# Reshaping a nanobody's interface with RsfS

Target, the ribosomal silencing factor RsfS from Planctomycetaceae: MQTTNGDTEISQPEMDHSREEQLRESRKNAIRCARVADEYKCKDVVVLDMSTVTPIVDFFVLGTGITPRQMRAAADESDRVLEQTGNGRIGMEGRDSNVWVLNDYGDIVLHLFSSEAREMYNLEGLWADAKLVDWKTEEAE

Starting nanobody: QVQLVESGGGLVQVGGSLRLSCVVSGSILDLGIVGWYRQAPGKRREMVADITPNGETNYAGSVKGRFTISRDNAKKTSYLQMNNVKPEDTGVYYCRLLQFRFYWGQGTQVTVSS

A model of the two together, with the target as the first chain:
């Protein structure tokens, strides 16, 4: 182990120790949602890091589905996966929609769109300042 | 804090017209995606129309051609013009805003009388 004299890196637990931990967990869960969408054959799966854009939500997970059944299945599996981590859904819209399915987990919002809706609503353009998370290669536990 | 206040509901005769408004207040820079939803007693809340920041619109099949959604970004307000109303249009109409996550208004009652 290296010795780093003058390592005065002080975590800021009094400012937001639980915030840092929450962000790490939220990121892992966002990656899990993205992988579920990918496993269910959604296209153009993207994770946006919203935590530097707003204090209201930490991550968006976006995907493009081909059928309502596929999008519903992906959203239902995301619910199951996140419930196991204690991050249950607090809101849901369009569960049977052929256009836009939205699951709100508080810190993470999952958006599944038809191809036409993905382009029309253009959340990536609306939030172009958000950083992309490399969900394909980043480890999620 | 973000607040949505709907207004303009009330009693309207079959075939008549009514305009609903949704005023968004609070700490937002630009008005996001606004939607109108409705719920009849004992039924699920359903989408009626929505409109994007650049003016793209989407309508439920049951209201297409009769209802028009619009927005005034300077006033942070959305309007739902309801024309040629039918009894099945009766319900509580809710405004929904997607601004990072979604927010709901309290709703305004629309009652279509025969």
């Amino acid at each position: 182990m290296q010795t780093t004299n003058g390592d005065t890196e002080i975590s800021q637990p009094e400012m937001d120790h639980s915030r840092e931990e929450q962000l790490r967990e939220s990121r892992k869960n966002a990656i899990r949602c993205a992988r579920v969408a990918d496993e269910y054959k959604c296209k153009d799966v993207v994770v946006l890091d919203m935590s530097t854009v707003t204090p209201i939500v930490d991550f968006f997970v976006l995907g493009t589905g081909i059928t309502p059944r596929q999008m519903r299945a992906a959203a239902d599996e995301s619910d199951r996966v996140l419930e196991q981590t204690g991050n249950g859904r607090i809101g849901m819209e369009g569960r049977d929609s052929n256009v836009w399915v939205l699951n709100d987990y508080g810190d993470i919002v999952l958006h599944l769109f038809s191809s036409e809706a993905r382009e029309m609503y253009n959340l990536e353009g609306l939030w172009a300042d958000a950083k992309l998370v490399d969900w394909k290669t980043e480890e999620a536990e | 804090q973000v607040q949505l206040v709907e207004s303009g509901g009330g009693l309207v005769q079959v075939g008549g017209s009514l305009r609903l408004s949704c005023v968004v207040s609070g700490s937002i820079l630009d008005l996001g995606i606004v939607g109108w939803y409705r719920q009849a007693p004992g039924k699920r809340r359903e989408m009626v129309a929505d409109i994007t920041p650049n003016g793209e619109t989407n309508y439920a099949g049951s209201v297409k051609g009769r209802f028009t959604i619009s927005r005034d970004n300077a006033k942070k307000t959305s309007y739902l013009q309801m024309n040629n109303v039918k009894p099945e249009d009766t319900g509580v109409y809710y405004c929904r805003l997607l601004q990072f996550r979604f927010y709901w208004g309290q709703g305004t009652q629309v009652t279509v009388s025969s």

The site on RsfS included a hydrophobic loop from Met50 to Val57, strands carrying Phe60, Trp100, Leu102 and His111, and a largely helical stretch from Met120 to Trp127. The target's Glu93, Asp96 and Asp104 added negative charge. Both chains are numbered sequentially, without an antibody numbering scheme.

Each step swapped nanobody residues in the best design so far, called the parent. Every structure and every effect on binding described here was computed, not measured.

## CDR3 and the hydrophobic loop

The first step was D50L/L98H/F100D. The nanobody's Asp50 had hydrogen-bonded to target Tyr121, Leu98 had touched target Trp100 and His111, and Phe100 had rested against target Met50, Val53, Thr54, Ile56 and Trp127. The swaps were predicted to weaken binding greatly, and no reliable pose emerged. Losing a hydrogen bond while putting polar groups against greasy surfaces probably made a costly combination.

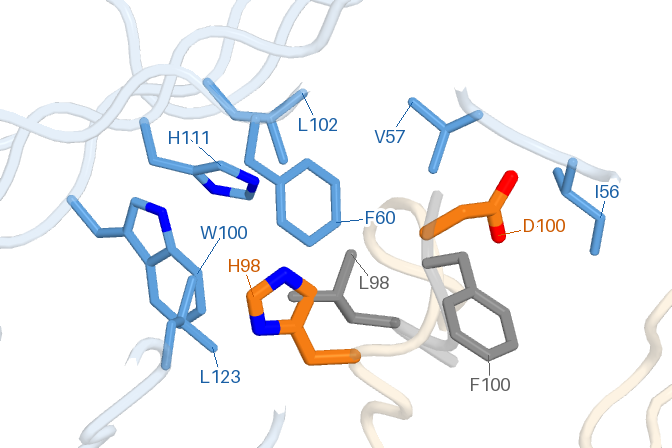
F100D and L98H near target Ile56, Phe60, Trp100 and His111, with old side chains gray, new ones orange and target residues blue. These views use one predicted model apiece and draw its polar contacts as dashes; a bond that most other predictions lack is treated as absent in the text.

Next came E56L/F100L, replacing a glutamate beside target Met120 and the same ring on the hydrophobic loop. Binding was predicted to weaken. The new Leu56 still met Met120, but Leu100 kept only target Ile56. Fresh contacts from the nanobody's Gln99 and Tyr103 apparently could not make up for the ring's reach.

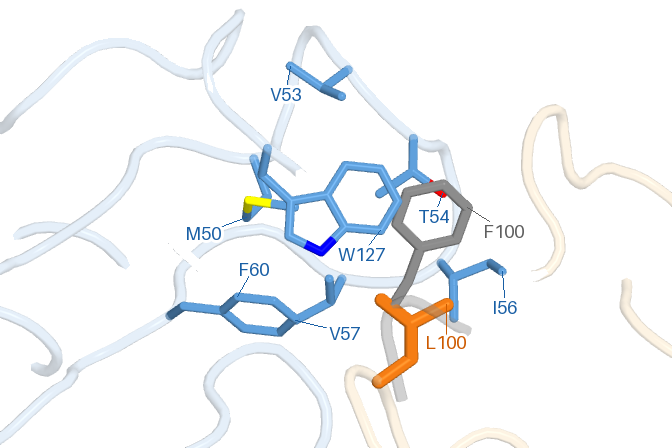
F100L beside target Met50, Val53, Thr54, Ile56 and Trp127.

In T57M/Y103K, the old threonine had only grazed target Met120, and the tyrosine target Ile56. This pair was predicted to weaken binding. Neither replacement held a lasting contact. The nanobody's Gln99 gained target Phe60 and Leu123 while its Phe100 lost target Met50 and Val53, suggesting that peripheral swaps can disturb packing elsewhere.

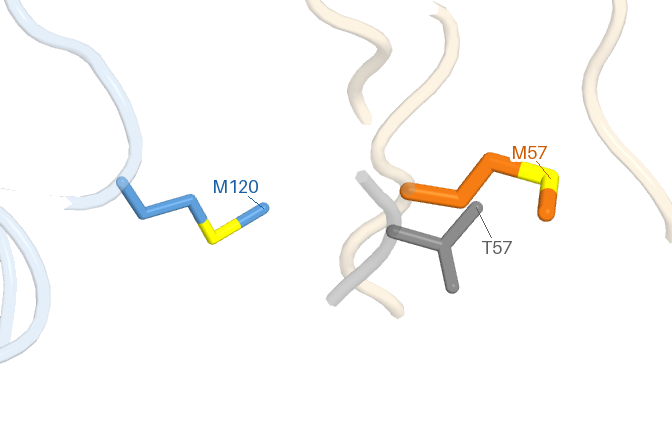
T57M beside target Met120.

## CDR2, the helical stretch and the strands

T52R/F102N changed a threonine lying against target Met120 and Tyr121 and a phenylalanine covering target Glu93 and Leu102. The prediction was much weaker binding, with no dependable pose. Arginine may have crowded the helix, and asparagine may have left the strands poorly covered.

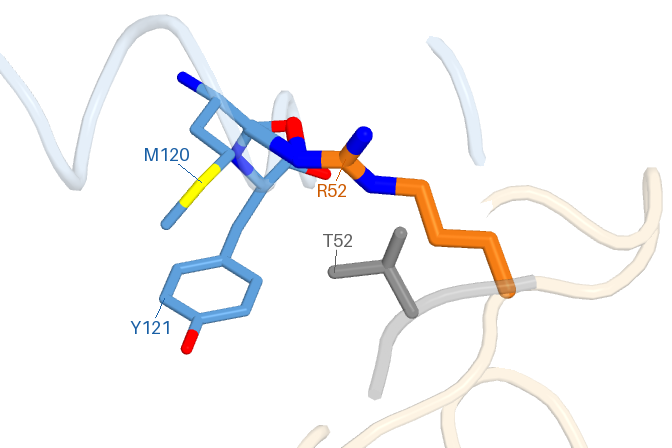
T52R beside target Met120 and Tyr121.

The following step, P53L/N54D/Q99F, involved lightly engaged residues. The proline had brushed target Leu126, the glutamine had brushed target Trp127, and the asparagine had no consistent partner. Together the swaps were predicted to weaken binding. The complex could not be placed with confidence, so contacts offered no explanation.

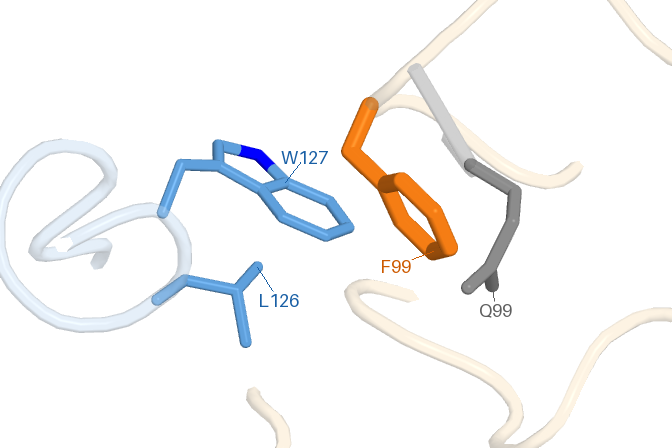
Q99F near target Leu126 and Trp127, with the variant laid onto the parent's pose.

E56R/R96L replaced the glutamate on target Met120 and an arginine that skimmed target Glu93 and Trp100. Predicted binding was essentially unchanged, and the parent was kept. The new Arg56 retained Met120 and hydrogen-bonded to the backbone of target Glu119. Nanobody Leu96 found no stable partner, while Arg101 gained target Gly106. The swaps may each have been neutral, or may have cancelled out.

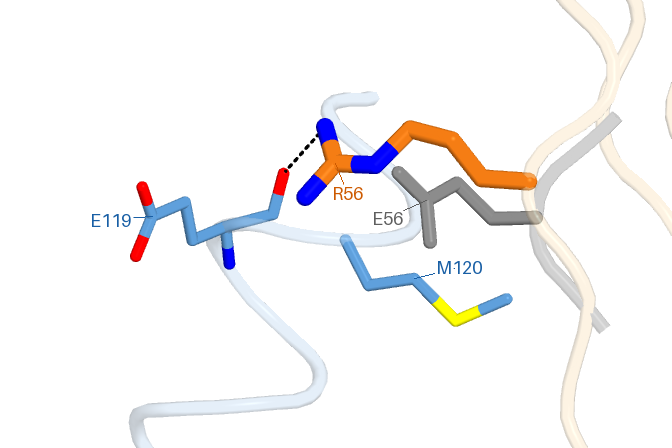
E56R beside target Glu119 and Met120.

E56K/N58L/F100L altered both Glu56 and Asn58, which had touched target Met120, along with the ring on the hydrophobic loop. It was predicted to weaken binding. The new Lys56 and Leu58 stayed on Met120, whereas Leu100 reached target Thr54, Ile56 and Trp127 but missed Met50 and Val53. Thinner coverage of the loop was a plausible cause.

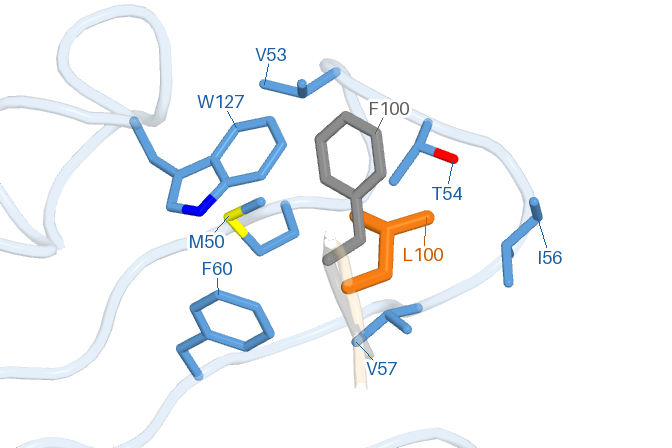
F100L among target Met50, Val53, Thr54, Ile56 and Trp127.

## The aromatic surface around target Trp100 and Trp127

L98W/F100T enlarged the leucine on target Trp100 and His111 and shrank the phenylalanine on the hydrophobic loop. The predicted result was weaker binding. The new Trp98 added target Phe60 and Leu123, while Thr100 touched Thr54, Val57 and Trp127 but lost Met50, Val53 and Ile56. Any benefit from the larger ring may have been outweighed by the small, polar threonine.

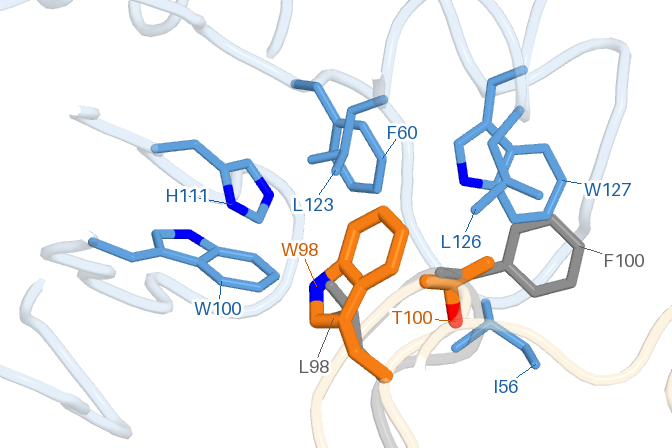
F100T and L98W near target Ile56, Phe60, Trp100, His111 and Trp127.

E56K/F100L revisited the contacts with target Met120 and the hydrophobic loop, this time leaving nanobody Asn58 alone. It too was predicted to weaken binding, and its pose was uncertain. N58L was therefore not needed for the earlier decline.

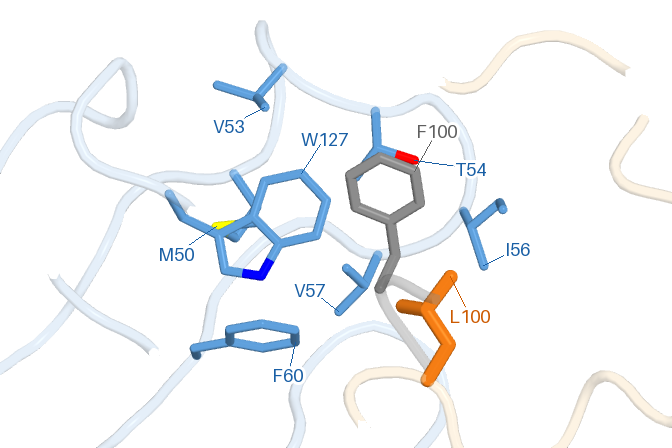
F100L with target Met50, Val53, Ile56, Phe60 and Trp127.

Before I33R/L98R/Y103S, the isoleucine had leaned on target Tyr121, the leucine on target Trp100 and His111, and the tyrosine very lightly on target Ile56. Binding was predicted to weaken sharply. No trustworthy pose was available, but burying two positive charges in place of hydrophobic side chains would likely be expensive.

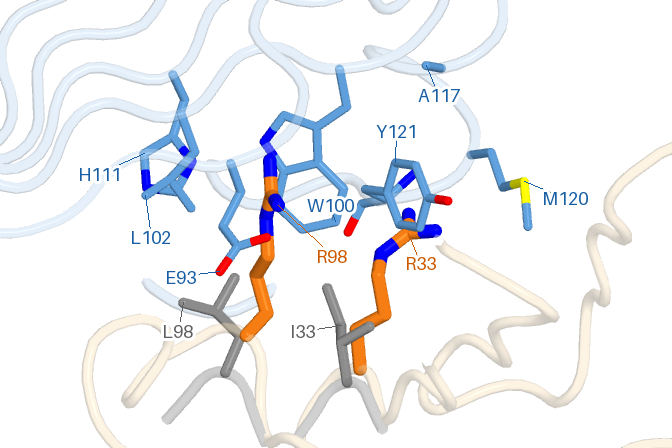
L98R and I33R near target Trp100, His111 and Tyr121, with the variant laid onto the parent's pose.

G32L/E56K gave a side chain to a CDR1 glycine that had no regular contact, and reversed the charge beside target Met120. This step was predicted to strengthen binding, and the variant became the parent. The new Leu32 only brushed target Trp127 and Lys56 stayed on Met120, but the nanobody shifted. Its Leu31, Arg96 and Gln99 now met target Trp127, Glu93 and Leu123, respectively, while Phe100 left target Met50, Val53 and Thr54. The gain may have come from this reseating, and neither swap could be credited alone.

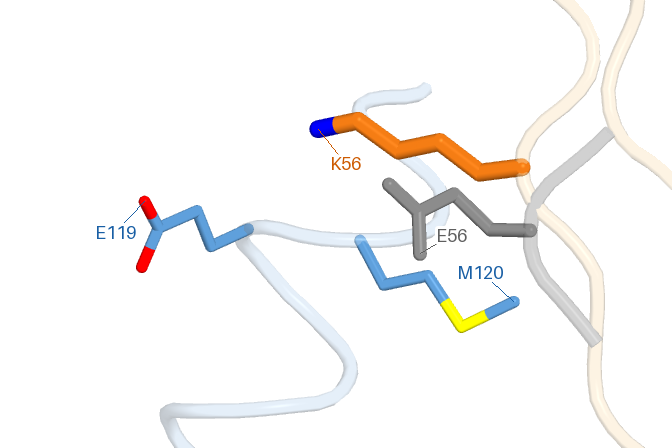
E56K beside target Glu119 and Met120.

## The contacts with target Tyr121 and Ile56

On the parent carrying G32L/E56K, T52V/N58L/F100L replaced a threonine on target Tyr121, an asparagine on target Met120, and the ring now lying on target Ile56, Val57 and Phe60. The swaps were predicted to weaken binding greatly. In a shifted pose, Val52 touched target Met120 and Tyr121, Leu58 kept Met120, and Leu100 met target Thr54, Ile56 and Trp127. Nanobody Arg101 gained polar bonds and Leu32 settled on Trp127, but the recent contacts of Leu31, Arg96 and Gln99 disappeared. The swaps may have undone the parent's seating.

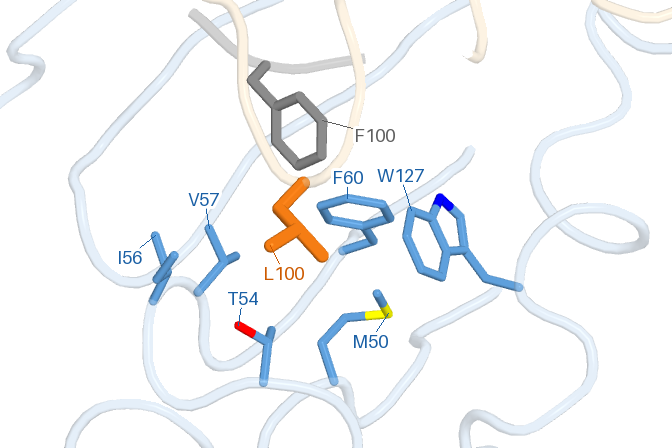
F100L near target Thr54, Ile56, Val57, Phe60 and Trp127, with the parent laid onto the new pose.

T52V/F100A removed the threonine's hydroxyl beside target Tyr121 and cut the ring on target Ile56, Val57 and Phe60 back to a methyl group. Far weaker binding was predicted, without a credible pose. Alanine probably could not fill the ring's space, although valine, present in both of these steep declines, may have contributed.

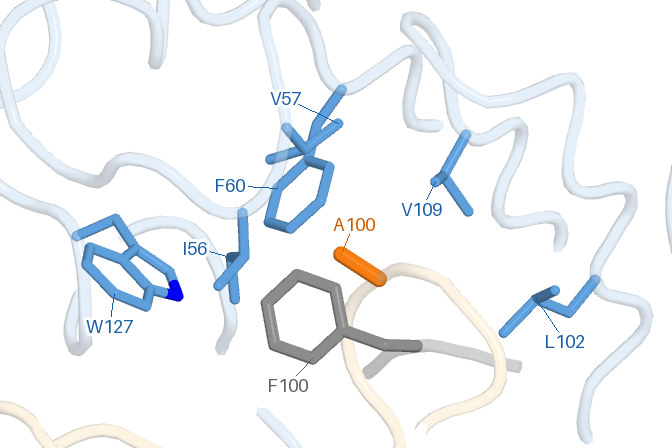
F100A near target Ile56, Val57, Phe60 and Trp127.

## CDR3 over the strands

N58P/L98F/Q99F followed. In the parent, Asn58 had touched target Met120 and Leu98 target Trp100, while Gln99 had contacted target Leu123 and made a backbone hydrogen bond to target His111. The combination was predicted to strengthen binding, and all three swaps were carried forward.

The pose moved again. The new Phe98 spread across target Phe60, Trp100, Leu102, His111, Leu123 and Trp127, Phe99 lay on target Ile56, and Pro58 kept Met120. Among other exchanges, nanobody Leu32 replaced Leu31 on target Trp127, and Arg44 regained a salt bridge with target Asp96. An aromatic ring filling the hydrophobic space between strands and helix was a likely reason, though no swap was isolated. Q99F had also appeared in an unfavorable step, so its value may depend on its neighbors.

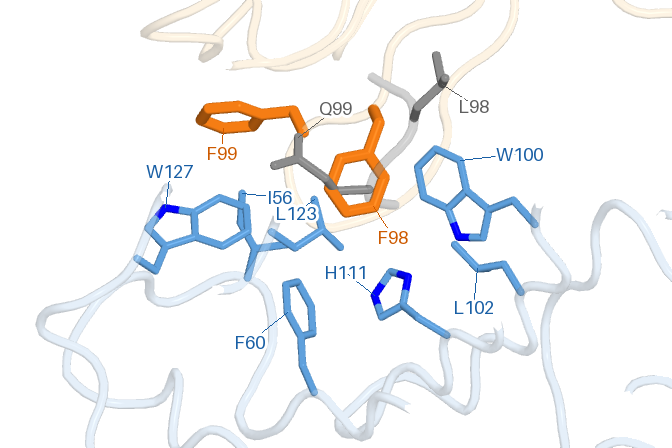
L98F and Q99F among target Ile56, Phe60, Trp100, His111, Leu123 and Trp127.

F98L/Y103L returned that broadly engaged ring to leucine and replaced the tyrosine grazing target Ile56. Binding was predicted to weaken greatly, and no pose could be trusted. This supported a role for the ring at nanobody position 98, although every step that replaced Tyr103 had also fared poorly.

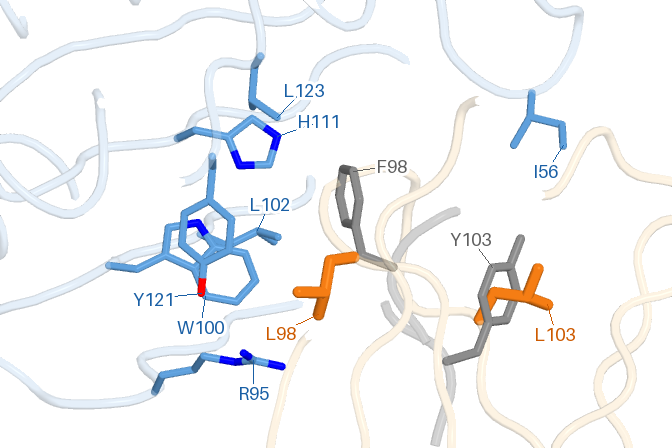
F98L and Y103L near target Ile56, Trp100, Leu102, His111 and Leu123.

## The whole interface

The best design carried G32L/E56K/N58P/L98F/Q99F. It was predicted to bind far more strongly than the starting nanobody, with moderate confidence in the modelled interface.

Final nanobody: QVQLVESGGGLVQVGGSLRLSCVVSGSILDLLIVGWYRQAPGKRREMVADITPNGKTPYAGSVKGRFTISRDNAKKTSYLQMNNVKPEDTGVYYCRLFFFRFYWGQGTQVTVSS

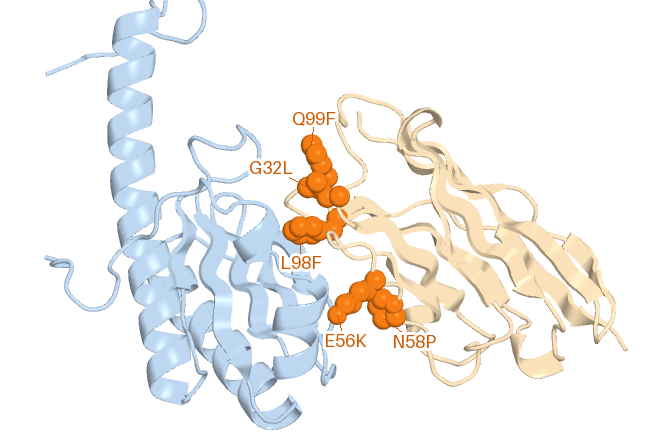
The final complex, with RsfS pale blue, the nanobody pale orange and side chains that differ from the start as orange spheres.

The predictions favored an aromatic CDR3. The nanobody's Phe98 spanned the target's strands and Leu123, Phe100 covered the hydrophobic loop, Phe99 joined it on target Ile56, and Phe102 lay over target Glu93, Trp100 and Leu102. In CDR1, hydrophobic Leu32 met target Trp127, and Ile33 met target Trp100 and Tyr121.

Polar partners surrounded this core. Nanobody Arg44 and Arg101 formed salt bridges with target Asp96 and Asp104, while Asp50 and Trp104 hydrogen-bonded to target Tyr121 and Glu93. Nanobody positions 56 and 58 stayed on target Met120 with varied side chains, ending as lysine and proline.

The predictions disfavored every combination that shrank Phe100, put charged or polar residues at nanobody positions 33, 98 or 102, or replaced Asp50, Thr52 or Tyr103. Those swaps came in groups, so individual blame remained uncertain. Overall, the favored binder laid broad aromatic side chains on the hydrophobic center of the site and kept its charges at the rim.